# Nanobody mutations against YlxQ

The target is the putative ribosomal protein YlxQ from Clostridiaceae.

Target sequence: MVDKFLQFMGLIKRAGKLLEGYNKCEEAIRRNRVHFVIMSQDVSKNTWEKFLNYNDKYKVPVVKTIYTGEEIGNAIGSSEIKVVGVTDKNMGKALMNLLKKNEKL

Starting nanobody, numbered sequentially along the chain: QLQLVESGGGLVQAGGSLRLSCTASGSLSVAGWFRQGPGKEREFVAVIDASDGNTYYVDSVKGRFTISRDNAKNTLYLQMNSLKSEDTAVYYCAATAPGSSSNKVYWGKGTRVTVSS

All structures and binding effects here are computed rather than measured, and may be mistaken.

## V30K/P98A/S100Y

V30K/P98A/S100Y is expected to hurt binding, so the starting sequence remains the working design. Binder V30 rests against target K4, while P98 and S100 only graze target V2 and Q7. The variant has no reliable pose. A lysine beside target K4 could be repelled, but the mutations cannot be judged separately.

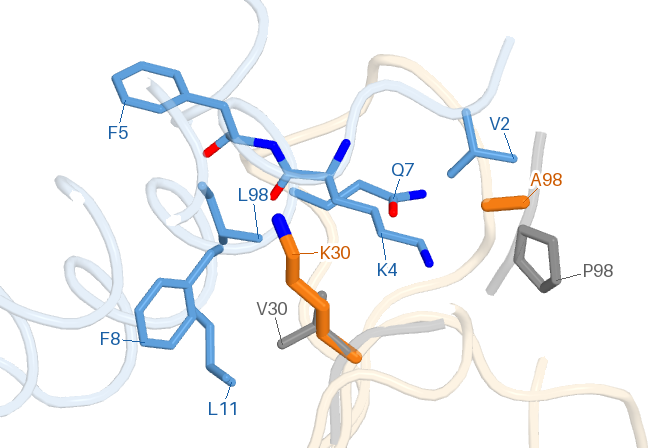
V30K and P98A overlaid on the earlier pose near target V2, K4 and F8, with old side chains gray, new ones orange and target residues blue. In every panel, a dashed line is a polar contact in that particular model; the text follows the consensus of the predictions, so the two can differ.

## D52W/V105W

D52W/V105W is expected to reduce affinity and is dropped. Binder D52 forms a salt bridge with target K101, and V105 sits against target G10, L11 and R14. With the tryptophans, placement becomes uncertain, perhaps through lost charge pairing, crowding or both.

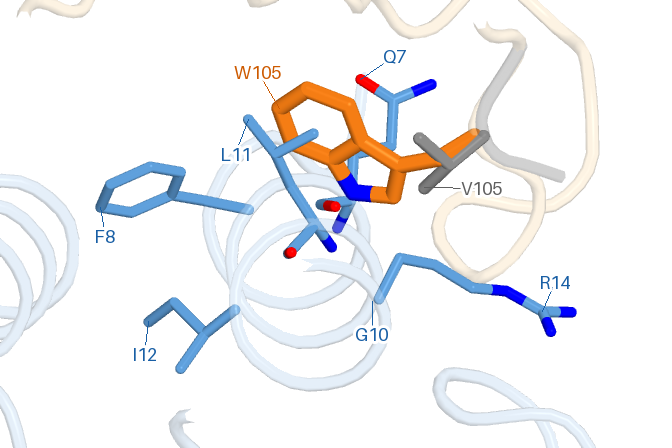
V105W overlaid on the earlier pose near target G10, L11 and R14.

## D49Q

On its own, D49Q is expected to hurt. Binder D49 forms salt bridges with target K4 and K101, whereas the glutamine variant cannot be placed reliably. A longer, neutral amide is probably a poor substitute for a carboxylate between lysines. D49 stays.

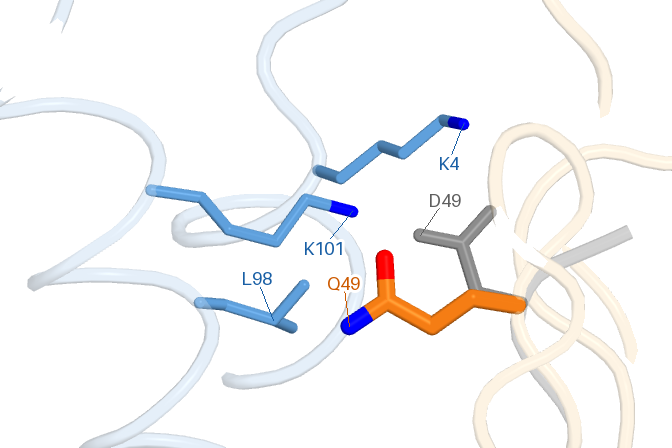
D49Q overlaid on the earlier pose beside target K4, L98 and K101.

## S29N/N103V

Lower affinity is expected from S29N/N103V, which is set aside. Binder S29 hydrogen-bonds to target Q7, and N103 lies against target G77. The variant lacks a dependable pose, so its contacts cannot show which mutation is responsible.

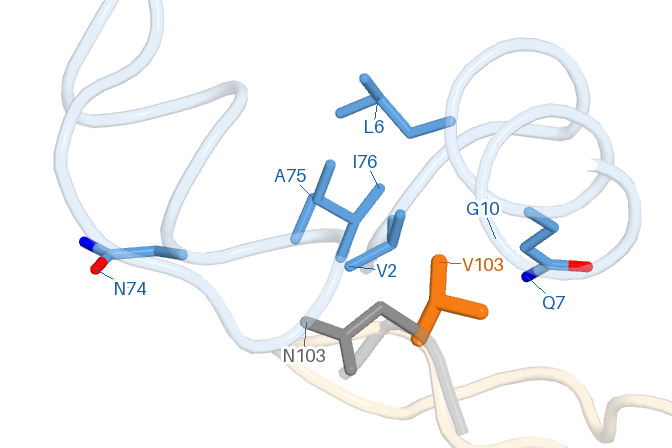
N103V near target Q7, A75 and I76.

## V47E

V47E is expected to hurt binding. Binder V47 makes a nonpolar contact with target F8, and glutamate leaves the complex poorly defined. Burying a charge against an aromatic ring likely costs hydration without supplying a partner. Valine is retained.

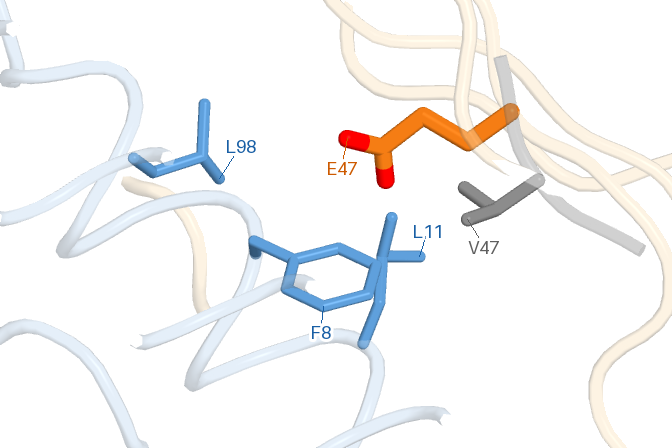
V47E beside target F8, L11 and L98.

## D49Y/S51Q/G99N

Together, D49Y/S51Q/G99N are expected to reduce affinity and are not kept. Tyrosine removes the binder charge that pairs with target K4 and K101, while the original S51 and G99 merely brush target K4 and V2. No reliable pose emerges. The lost charge is a plausible cause given D49Q, though it is not isolated here.

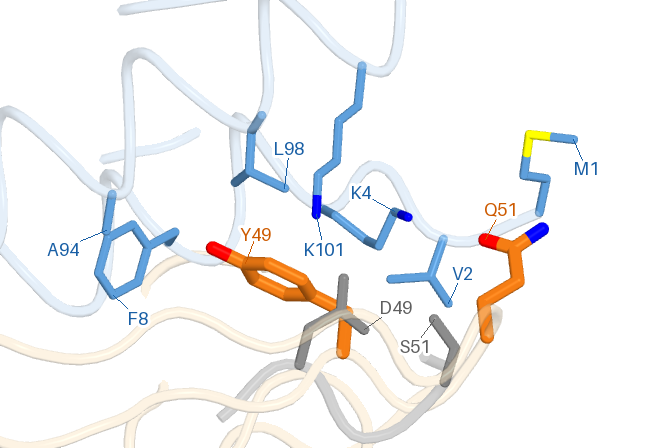
D49Y and S51Q near target K4, L98 and K101.

## S29M/N103M

S29M/N103M is expected to hurt, leaving the working design unchanged. Long, nonpolar side chains replace the serine that bonds to target Q7 and the asparagine that meets target G77. The resulting pose is too uncertain to explain the loss.

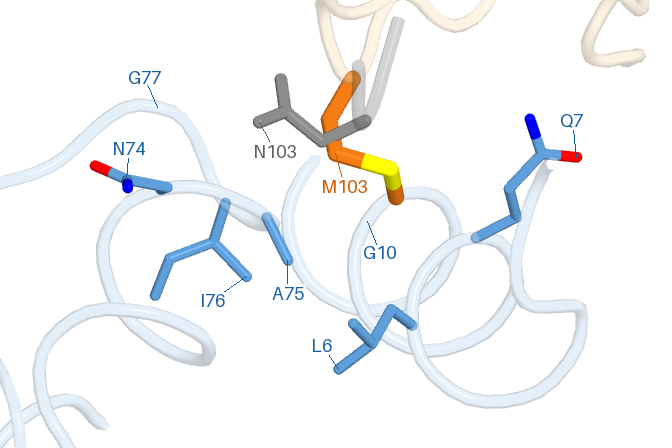
N103M near target A75, I76 and G77.

## S29G/P98S

Little change in affinity is expected from S29G/P98S, and it is not adopted. The binder gives up the S29 hydrogen bond to target Q7 and the faint P98 contact with target V2, and neither new residue touches the target consistently. That hydrogen bond therefore seems dispensable in this setting.

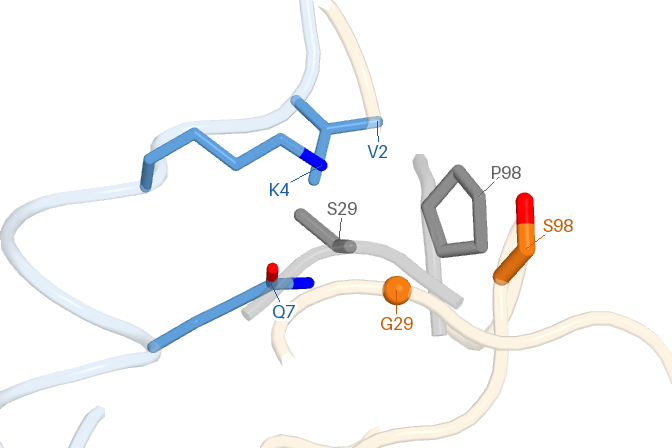
S29G and P98S near target V2, K4 and Q7.

## V105N

V105N is expected to enhance affinity greatly and enters the working design. Valine simply lies against target G10, L11 and R14. Asparagine keeps the L11 and R14 contacts and hydrogen-bonds to the G10 backbone, suggesting that a compact amide satisfies a polar group that valine cannot. Elsewhere, binder Y56 gains contact with target K93, and binder T96 with target L11.

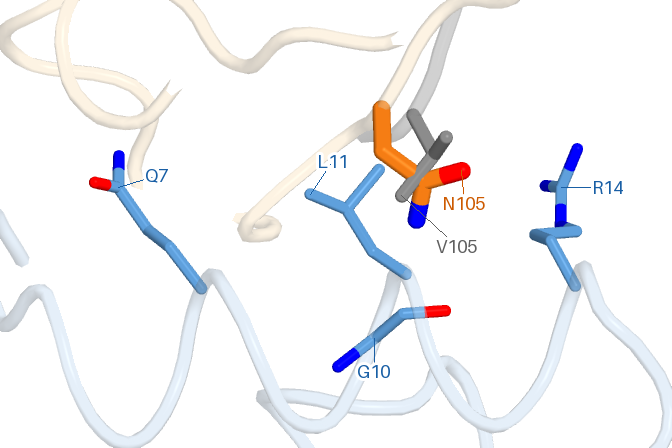
V105N against target G10, L11 and R14.

## N103Y

N103Y is expected to leave binding about the same. Binder N103 now only skims target A75, while tyrosine spreads across target A75, I76 and G77. The added contact brings no evident benefit, and the variant is not kept.

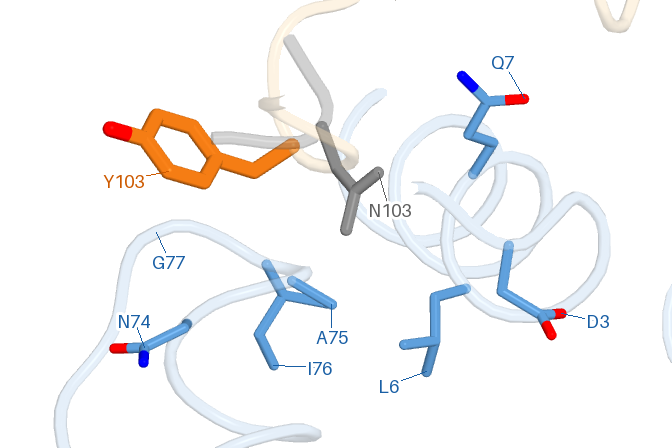
N103Y beside target A75, I76 and G77.

## S29T/G99A

S29T/G99A is expected to reduce affinity sharply and is discarded. Binder S29 bonds to target Q7, and G99 lightly touches target M1 and V2. The variant has no trustworthy pose. Each mutation adds only a methyl group, so tight spacing or a need for glycine's backbone freedom may be involved.

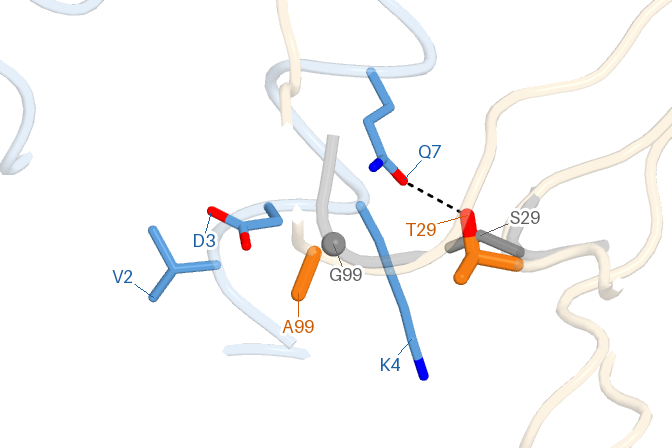
S29T and G99A near target V2, K4 and Q7.

## N103K

For N103K, the expected effect is neutral. In place of asparagine's glancing contact, lysine forms a backbone-to-backbone hydrogen bond with target A75 and leans on target G77. That bond makes no use of the new charge. The working design keeps N103.

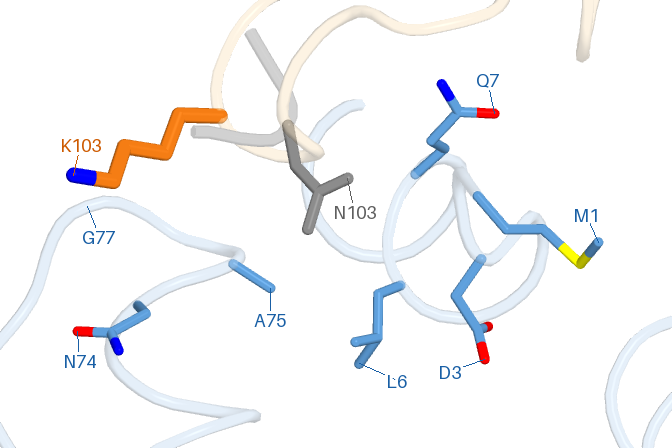
N103K near target A75 and G77.

## S101V

S101V is expected neither to help nor to hurt, and is left out. Neither serine nor valine holds a lasting contact with the target, which probably explains the indifference.

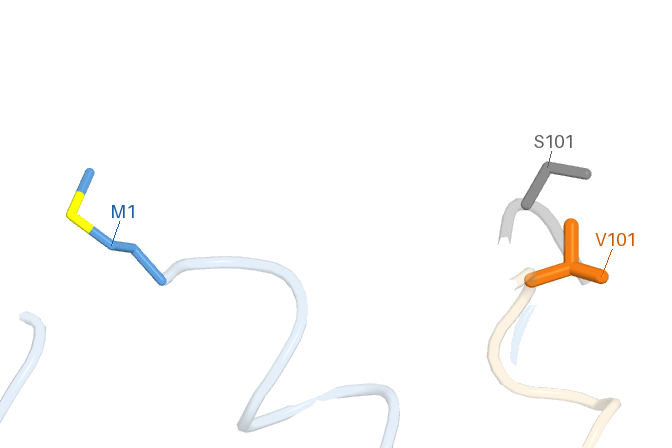
S101V with target M1.

## S102L/N105F

A large loss of affinity is expected from S102L/N105F. Binder S102 hardly reaches target A75, but N105 bonds to the backbone of target G10 and contacts L11 and R14. Phenylalanine cannot supply a side-chain hydrogen bond, and the variant has no dependable pose. Both aromatics tried at binder position 105 fare poorly, though each comes with another mutation. S102 and N105 stay.

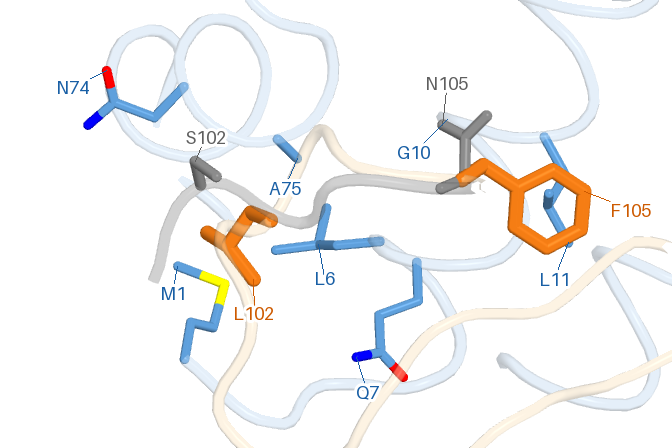
S102L and N105F overlaid on the earlier pose near target G10, L11 and A75.

## V30L/A97Q

V30L/A97Q is expected to help greatly, and both mutations are carried forward. Binder V30 contacts target K4 and F8, and leucine extends that reach to Q7. Binder A97 has a backbone hydrogen bond to target Q7, which Q97 only grazes.

Elsewhere, binder N105 gains hydrogen bonds to target R14 and binder N54 meets target K101, while binder T96 loses target L11. Fuller packing by leucine and a small resettling of the interface could explain the gain, but neither mutation can be credited alone.

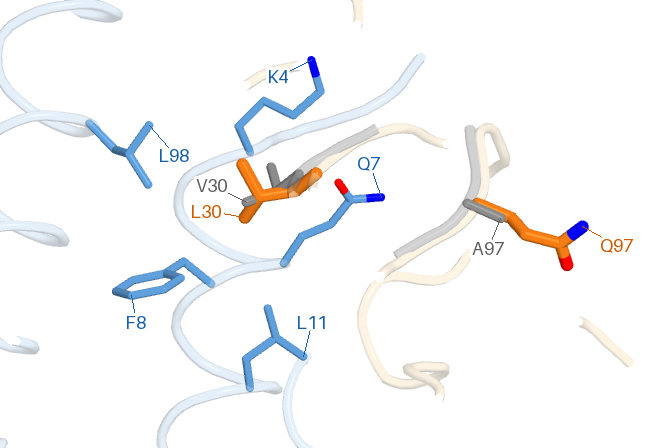
V30L and A97Q near target K4, Q7 and F8.

## S51D/P98A/N103Y

S51D/P98A/N103Y is expected to enhance affinity and joins the working design. At binder position 51, a hydrogen bond to target K4 becomes a salt bridge. Binder A98 loses proline's faint contact with target V2.

Binder N103, in this background, lies along target A75, I76 and G77, with a backbone bond to A75. Tyrosine instead contacts target V2, D3, L6, Q7 and A75 and hydrogen-bonds to the D3 backbone. N103Y alone is neutral in the earlier design, where it sits differently, so any benefit may depend on the surrounding mutations.

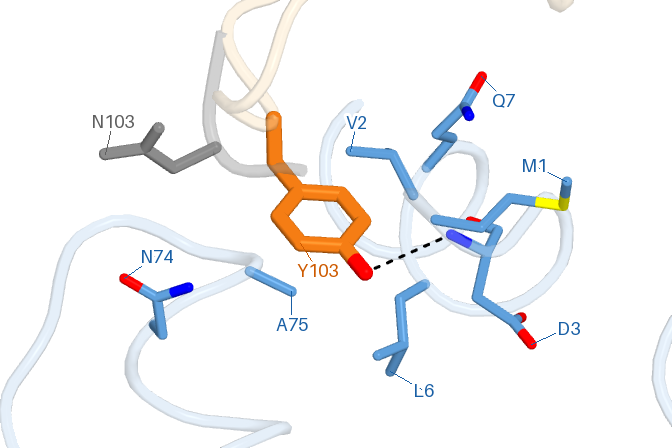
N103Y among target V2, D3, L6, Q7 and A75.

## D49I

D49I is expected to hurt severely and is rejected. Isoleucine still touches target K4 and adds L98, but the salt bridges to target K4 and K101 disappear, as does the contact between binder Y56 and target K93. Every replacement tried for D49 removes its charge and comes with weaker predicted binding, which suggests that nonpolar contact cannot compensate.

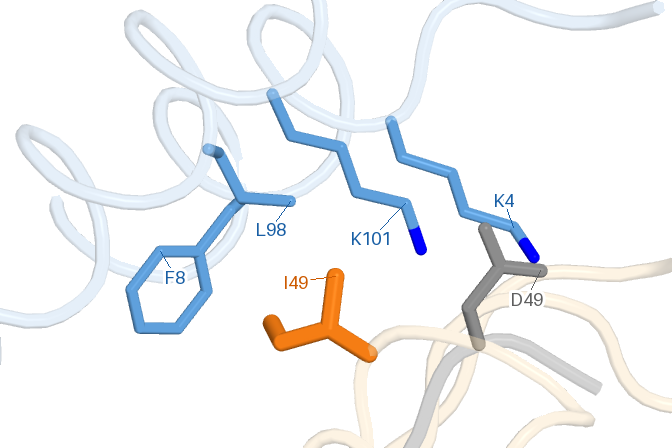
D49I beside target K4, L98 and K101.

## V30L/S51D/A97Q/P98A/N103Y/V105N

The best design overall carries V30L/S51D/A97Q/P98A/N103Y/V105N. It is expected to bind far better than the starting nanobody, and its interface is modelled with confidence.

Final sequence: QLQLVESGGGLVQAGGSLRLSCTASGSLSLAGWFRQGPGKEREFVAVIDADDGNTYYVDSVKGRFTISRDNAKNTLYLQMNSLKSEDTAVYYCAATQAGSSSYKNYWGKGTRVTVSS

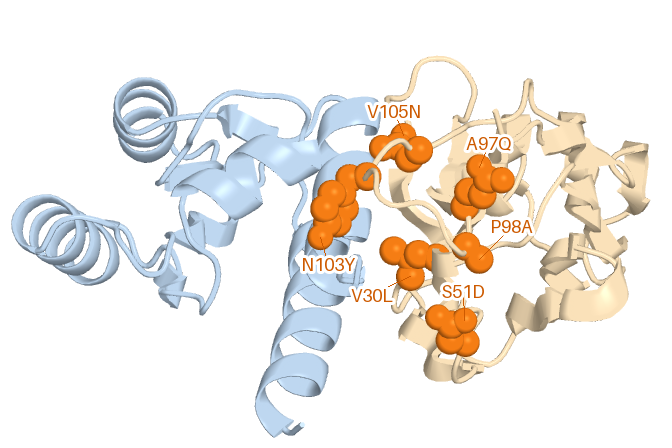
The whole final complex, with the target pale blue, the binder pale orange and side chains that differ from the start as orange spheres.

## What YlxQ wants from a binder

The predictions favor acidic side chains facing target K4 and K101. Binder D49 has the clearest support and pairs with both, while D51 pairs with K4 and D52 with K101. Binder E41 also forms a salt bridge with target K17, though that position is untested.

Around target F8 and M91, they favor the nonpolar surface of binder L30, F34, F44 and V47. Binder Y56 covers target K93, A94 and N97, and binder W107 covers target L11 and R14. These aromatics are never mutated, so their importance is inferred from contacts alone.

Beside target G10 and R14, a compact hydrogen-bonding residue is favored: V105N is the only lone mutation with a large predicted gain. Tyrosine at binder position 103 suits the start of the target chain in the final context, but extra contact with target A75 to G77 does little by itself.

The predictions argue against neutralizing binder D49 or placing an acid at binder position 47. Evidence from combined mutations also suggests caution with lysine at binder position 30, aromatics at 105 and larger side chains at 29 and 99.